The target is BAG family molecular chaperone regulator 1 isoform X2, from Salmonidae.

Target sequence: MAENNVTVTVVYGSTKHSITVTGLDGNEPILKDLSDALVQLTGVPMPAQKLIFKGKSLKEMEESLSSFGIKQGCKLMMIGKRNSPEEESELKKLKDIEKSVEETAKKLEKVDGELTGLKNTLPDNFGDCRMKKKGLVKRIQGFLAQCDKIEAGILDHLAKIQSKNLALVDS

Starting minibinder sequence: GHRIRMLERIIRMYREELGRLSDRIWGLIDQIEANPNSPIAADLRTALSMTLQRYTGVFEEKERVEAELERARAQ

Predicted structure:
């Protein structure tokens, strides 16, 4: 029976991190599970992590920790760079903007629901009201599409920031 | 050939050095944690920083030699 958790100690910088890694769905823990835990503890993004056991880089994210020879009490080293304070500040700004876009989209969806309800109750002979309502619905749908586009752009920009950090060589 | 055996020896040497550096890093961390406010704590933190830099450099060089070994074996 394979163990579904393992406790290891990882040194990153000047700090030891004791980490208990549990596999998903009762499976053995895999390297990705350890890497995910280290993101939470150290702030080093998964692609920037260099996990080292017995002088060897651990690269196969889907491999079980036991397949690398990692068992209870093993000691690992990690090398990797956190985002700079400047980049963390920009990421925070982008996350705040994303939250604002989400809030705006929710308000627009509420107004859209109210207009749709009015459309369903308007008499057929209220031609001017029906034309006005139709125009407003179209404008609101346009704004919602813009919110979706902005949110997609934020996610793309965040992904590019992550990739840019990995490409930078620190001497 | 000779080149493959030489590259393998170099990689072994780097693994041994990484082991020694790892032991020193763990020892320095233990010393700092035991006496974080000692008069030599700043010196110990400097030594730790230098040892971590050395560890990173040796590891990166080992990876470069491993890539060369892969190329040599593919020929």
């Amino acid at each position: 029976m394979a163990e579904n958790n393992v406790t290891v100690t990882v040194v990153y910088g000047s700090t030891k991190h004791s980490i208990t890694v549990t596999g998903l769905d009762g499976n053995e823990p895999i390297l990705k599970d350890l890497s995910d835990a280290l993101v939470q503890l150290t702030g080093v993004p998964m692609p920037a992590q260099k996990l080292i056991f017995k002088g060897k880089s651990l690269k196969e994210m889907e491999e079980s920790l036991s397949s690398f020879g990692i068992k209870q009490g093993c000691k690992l080293m990690m090398i990797g760079k956190r985002n700079s304070p400047e980049e963390e500040s920009e990421l925070k700004k982008l996350k705040d903007i994303e939250k604002s876009v989400e809030e705006t989209a929710k308000k627009l969806e509420k107004v859209d629901g109210e207009l749709t309800g009015l459309k369903n109750t308007l008499p057929d002979n209220f031609g001017d009201c029906r034309m006005k309502k139709k125009g407003l619905v179209k404008r609101i749908q346009g704004f919602l599409a813009q919110c979706d586009k902005i949110e997609a752009g934020i996610l793309d920009h965040l992904a590019k920031i992550q990739s840019k950090n990995l490409a930078l060589v620190d001497s | 050939g000779h080149r493959i055996r030489m590259l393998e020896r170099i990689i072994r040497m780097y693994r041994e050095e990484l082991g020694r550096l790892s032991d020193r890093i763990w020892g320095l961390i233990d010393q700092i944690e035991a006496n974080p406010n000692s008069p030599i704590a700043a010196d110990l933190r400097t030594a730790l920083s230098m040892t971590l830099q050395r560890y990173t450099g040796v590891f990166e060089e080992k990876e470069r030699v491993e890539a060369e070994l892969e190329r040599a074996r593919a020929q």

All structures and outcomes here are computed predictions, and none has been checked by experiment.

## Trial 1

Q: What does changing the binder's Arg15 to Lys and Glu63 to Lys do to affinity?

A: It sharply lowers predicted affinity. Beforehand, Arg15 rests against target Lys56, and Glu63 grazes target Lys50, Ser57 and Lys59. The variant cannot be placed reliably, so its contacts are unknown. Added positive charge near these lysines may be repelled, but neither replacement is tested alone.

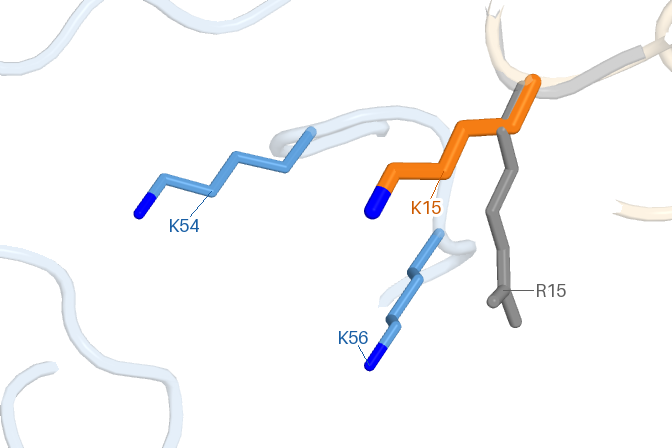
Arg15 to Lys, overlaid on the earlier design's pose near target Lys54 and Lys56, with the old side chain gray, the new one orange and target residues blue. The close-ups each come from a single predicted structure, whose polar contacts are dashed; only those that persist from model to model count as bonds in the text.

## Trial 2

Q: What verdict would you give Ile29 to Met in the binder's first helix?

A: Favourable; predicted binding goes up. Met keeps Ile's contacts with target Val11 and Lys16 and adds Ser14 and Thr15, probably through its longer reach. Binder Arg15 and Leu18 also settle against target Gly55. This becomes the best design so far.

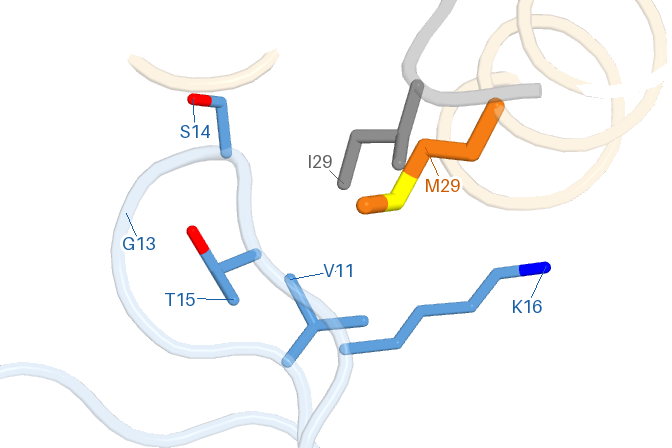
Ile29 to Met, with target Val11, Gly13, Ser14, Thr15 and Lys16.

## Trial 3

Q: Do Phe59 to Ile and Glu63 to Gln, in the binder's second helix, strengthen binding?

A: No, modelled binding is weaker than in the best design so far. Ile retains the ring's contacts with target Ile52 and Ile79 but loses Lys50 and Ser57. Gln trades a salt bridge to target Lys50 for a hydrogen bond. Either loss could matter.

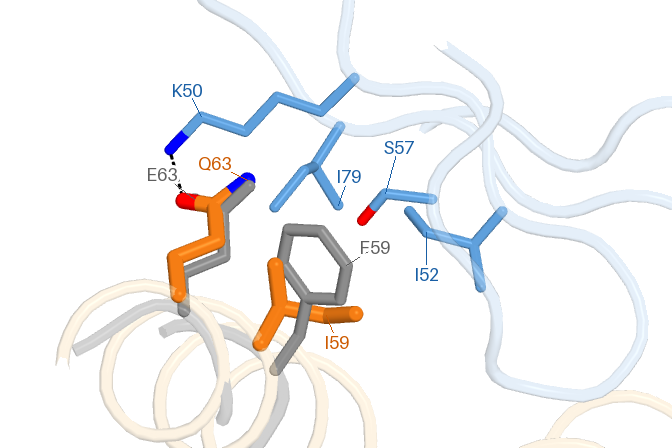
Phe59 to Ile and Glu63 to Gln, with target Lys50, Ile52, Ser57 and Ile79.

## Trial 4

Q: Weaker or stronger: the binder with Arg15 to Trp and Glu33 to Gln?

A: Weaker, by prediction. Trp gains a hydrogen bond to the backbone of target Lys54 but leaves Lys56. Gln hydrogen-bonds to target Lys16 where Glu makes a salt bridge. Losing that charge pair may contribute, though the two effects are mixed here.

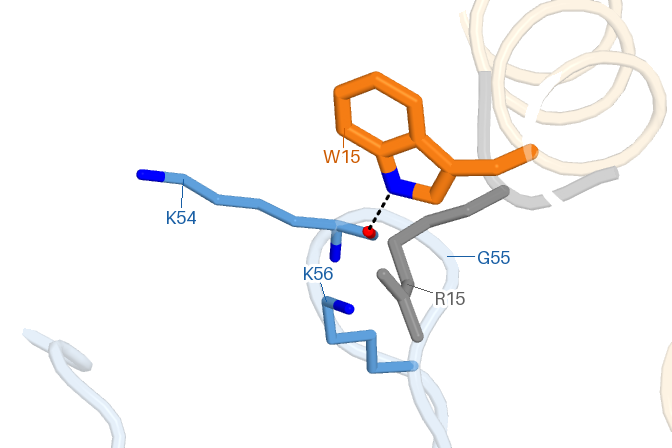
Arg15 to Trp, with target Lys54, Gly55 and Lys56.

## Trial 5

Q: What does the binder replacement Glu33 to Ser do to affinity?

A: It lowers computed affinity. Glu lies against target Lys16 and pairs with its charge, whereas the short, neutral Ser makes no lasting contact. This single replacement suggests that the salt bridge matters, which also fits the Gln result.

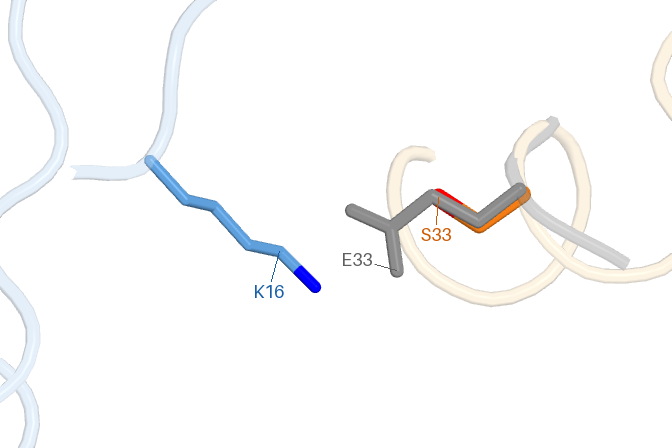
Glu33 to Ser, with target Lys16.

## Trial 6

Q: What is your verdict on Trp26 to Phe with Met29 to Leu in the binder?

A: Favourable; expected binding rises. Phe covers target Thr9, Val11, Lys16 and Lys75, as Trp does. Leu keeps target Val11, Ser14 and Lys16 but gives up Thr15. The contacts do not explain the gain. Both replacements join the best design so far.

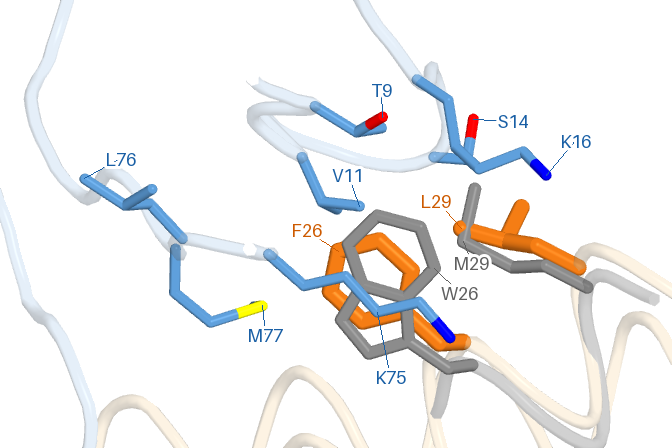
Trp26 to Phe and Met29 to Leu, with target Thr9, Val11, Ser14, Lys16 and Lys75.

## Trial 7

Q: Does changing the binder's Ile25 to Leu strengthen binding?

A: No, predicted binding gets much weaker. Both side chains touch target Met77, but binder Thr56 loses contact with target Ile79. Leu branches farther from the backbone than Ile, so its shape may alter how the helices sit on the target.

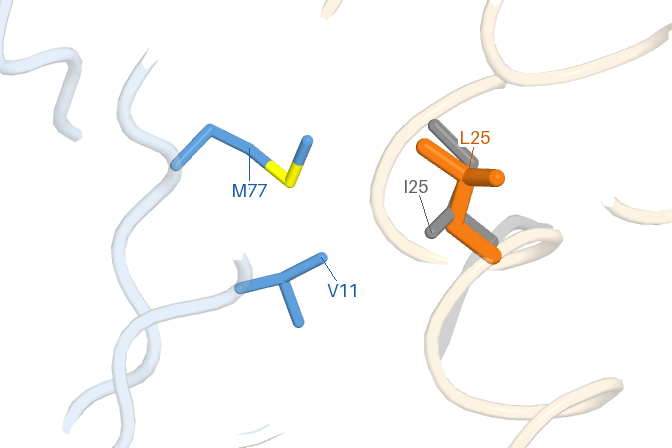
Ile25 to Leu, with target Val11 and Met77.

## Trial 8

Q: Weaker or stronger: the binder with Phe59 to Met and Glu66 to Asp?

A: Weaker, as modelled. Met keeps target Ile52 and Ile79 but loses Lys50, as Ile does at this position. Neither acid at binder position 66 steadily touches the target, so the missing ring is the likelier, though unproven, cause.

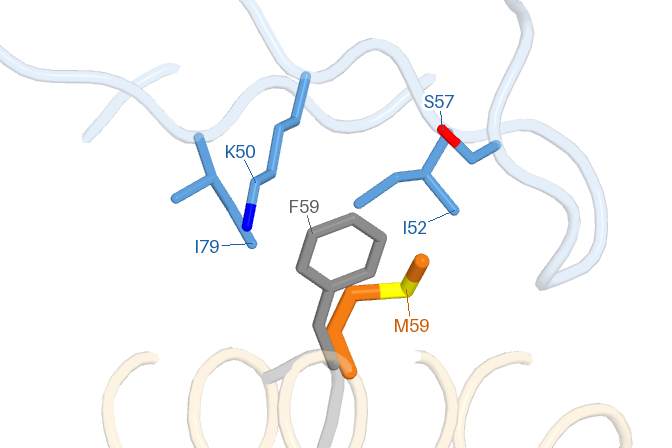
Phe59 to Met, with target Lys50, Ile52, Ser57 and Ile79.

## Trial 9

Q: What do the binder replacements Phe26 to Tyr and Glu66 to Asp do to affinity?

A: They leave predicted affinity about unchanged. Tyr keeps Phe's contacts, adds target Met77, and hydrogen-bonds to the backbone of target Thr9, Val11 and Leu76. Binder position 66 stays out of steady contact. The new bonds may only repay the cost of stripping water from the hydroxyl. Neither replacement is kept.

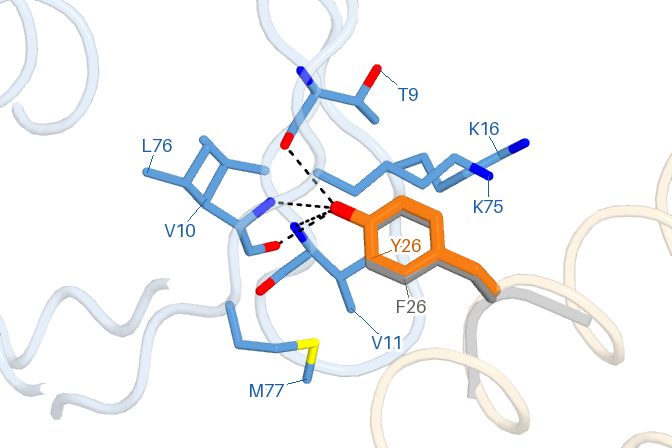
Phe26 to Tyr, with target Thr9, Val11, Lys16, Lys75, Leu76 and Met77.

## Trial 10

Q: How would you judge Tyr55 to Met with Lys62 to Asp in the binder?

A: Unfavourable; computed binding falls steeply. Tyr55 lies on the target's hydrophobic Ile52, Met77 and Ile79, while Lys62 brushes target Gly55 and Ser57. The variant has no trustworthy bound arrangement. Removing the ring from that patch is a plausible cause, but the charge reversal may contribute.

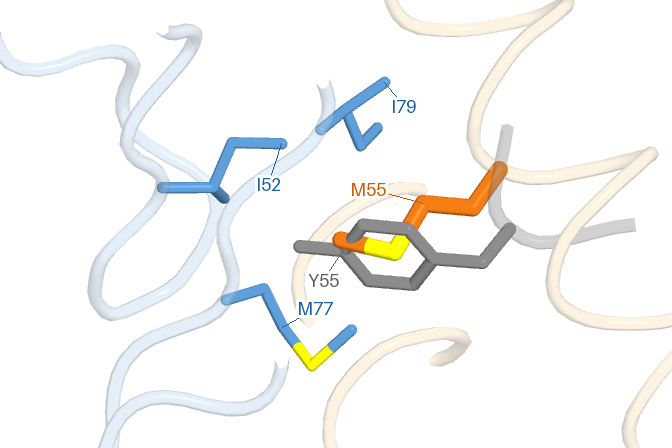
Tyr55 to Met, with target Ile52, Met77 and Ile79.

## Trial 11

Q: Does changing the binder's Lys62 to Met strengthen binding?

A: No, predicted binding stays about the same. Lys skims target Gly55 and Ser57, and Met skims only Gly55, while binder Phe59 picks up target Ser57. The positive charge seems dispensable, but Met is not carried forward.

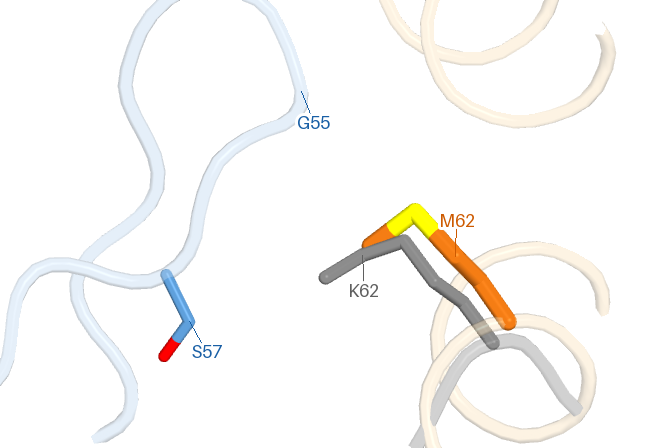
Lys62 to Met, with target Gly55 and Ser57.

## Trial 12

Q: Weaker or stronger: the binder with Arg15 to Glu and Tyr55 to Phe?

A: Stronger, by prediction. Glu keeps Arg's contacts with target Gly55 and Lys56, and Phe keeps Tyr's with target Ile52, Met77 and Ile79. Binder Phe26 also gains target Leu76. An acid may suit the nearby lysine, and a ring without a hydroxyl may suit the nonpolar patch, but the credit cannot be divided. Both replacements enter the best design so far.

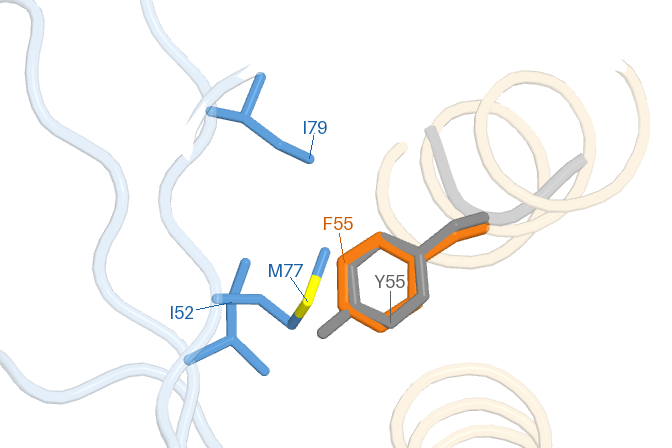
Tyr55 to Phe, with target Ile52, Met77 and Ile79.

## Trial 13

Q: What does changing the binder's Ile25 to Met and Leu29 to Glu do to affinity?

A: It lowers expected affinity. Position 25 still meets target Met77, but Glu keeps only target Lys16 and loses Val11, a poor partner for a charged group. Packing also thins at binder Phe26, Leu52 and Thr56. New polar contacts, including a salt bridge from binder Asp30 to target Lys75, apparently do not compensate.

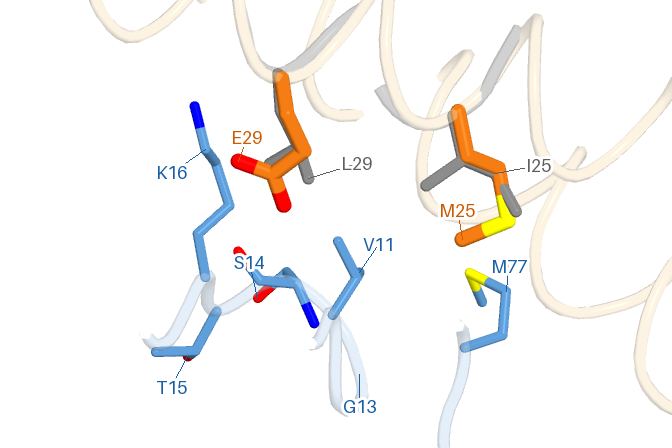
Leu29 to Glu and Ile25 to Met, with target Val11, Ser14, Lys16 and Met77.

## Trial 14

Q: What verdict would you give Gly19 to Leu in the binder?

A: Neutral; modelled binding is roughly flat. Gly hardly reaches target Gly55, while Leu leans on target Lys54. This loop contact seems to add little, and Gly stays.

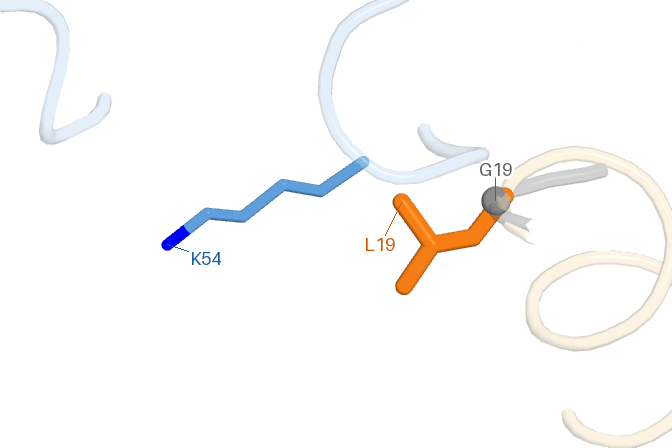
Gly19 to Leu, with target Lys54.

## Trial 15

Q: Do the binder replacements Leu52 to His and Phe55 to Arg strengthen binding?

A: No, predicted binding gets far weaker. His adds a hydrogen bond to the backbone of target Gly13 but loses Ser14. Arg keeps target Met77 and Ile79 but loses Ile52. A charge on this hydrophobic patch is probably costly, though His may share the blame.

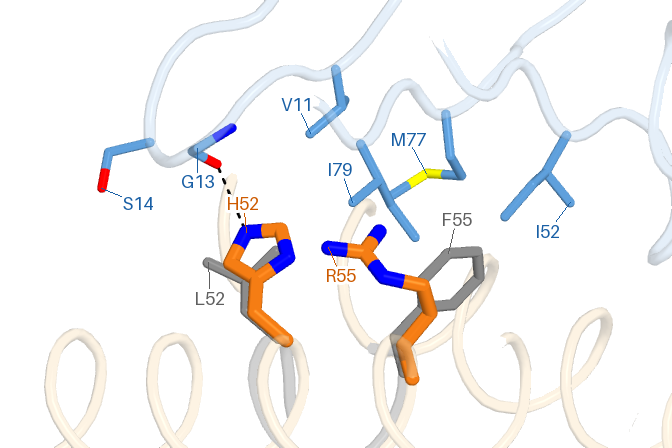
Phe55 to Arg and Leu52 to His, with target Gly13, Ser14, Ile52, Met77 and Ile79.

## Trial 16

Q: Weaker or stronger: the binder with Ile25 to Glu and Phe55 to His?

A: Much weaker, as computed. Both new side chains touch target Met77, but His loses Phe's contacts with target Ile52 and Ile79. Two polar groups likely fit this greasy surface poorly, although their separate costs are unknown.

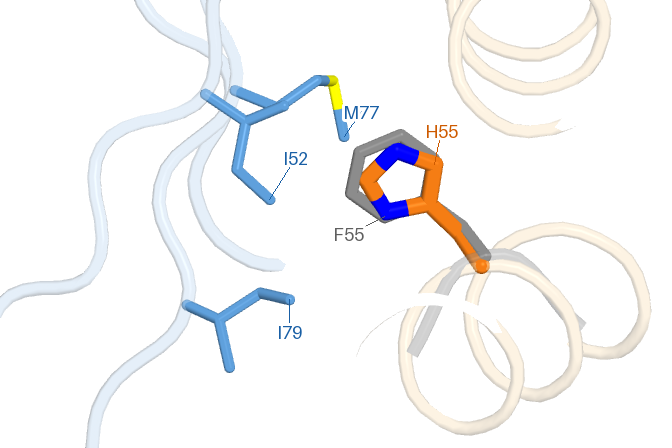
Phe55 to His, with target Ile52, Met77 and Ile79.

## The overall best

The design from trial 12 is the best overall, with far stronger predicted binding than the start. It carries Arg15 to Glu, Trp26 to Phe, Ile29 to Leu (by way of Met) and Tyr55 to Phe.

Final sequence: GHRIRMLERIIRMYEEELGRLSDRIFGLLDQIEANPNSPIAADLRTALSMTLQRFTGVFEEKERVEAELERARAQ

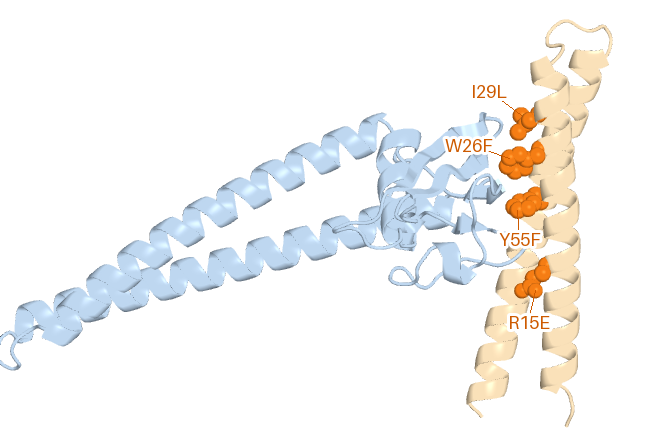
The whole final complex, with the target pale blue, the binder pale orange and side chains that differ from the start as orange spheres.

The predictions favor a hydrophobic binder face against the target's strands. Binder Ile25 meets target Met77, and binder Phe26 and Leu29 cover target Val11 and Lys16. The aromatic rings of binder Phe55 and Phe59 lie on target Ile52 and Ile79.

Around that core, they favor acids near the target's lysines: binder Glu33 and Asp30 by target Lys16, binder Glu63 by target Lys50, and binder Glu15 by target Lys56. Of these, only Glu33 is tested alone.

They argue against reshaping binder Ile25, even to Leu, or removing the acid at 33. Paired replacements also warn against charged or strongly polar side chains at binder positions 25, 29 and 55, and against giving up the rings at 55 and 59.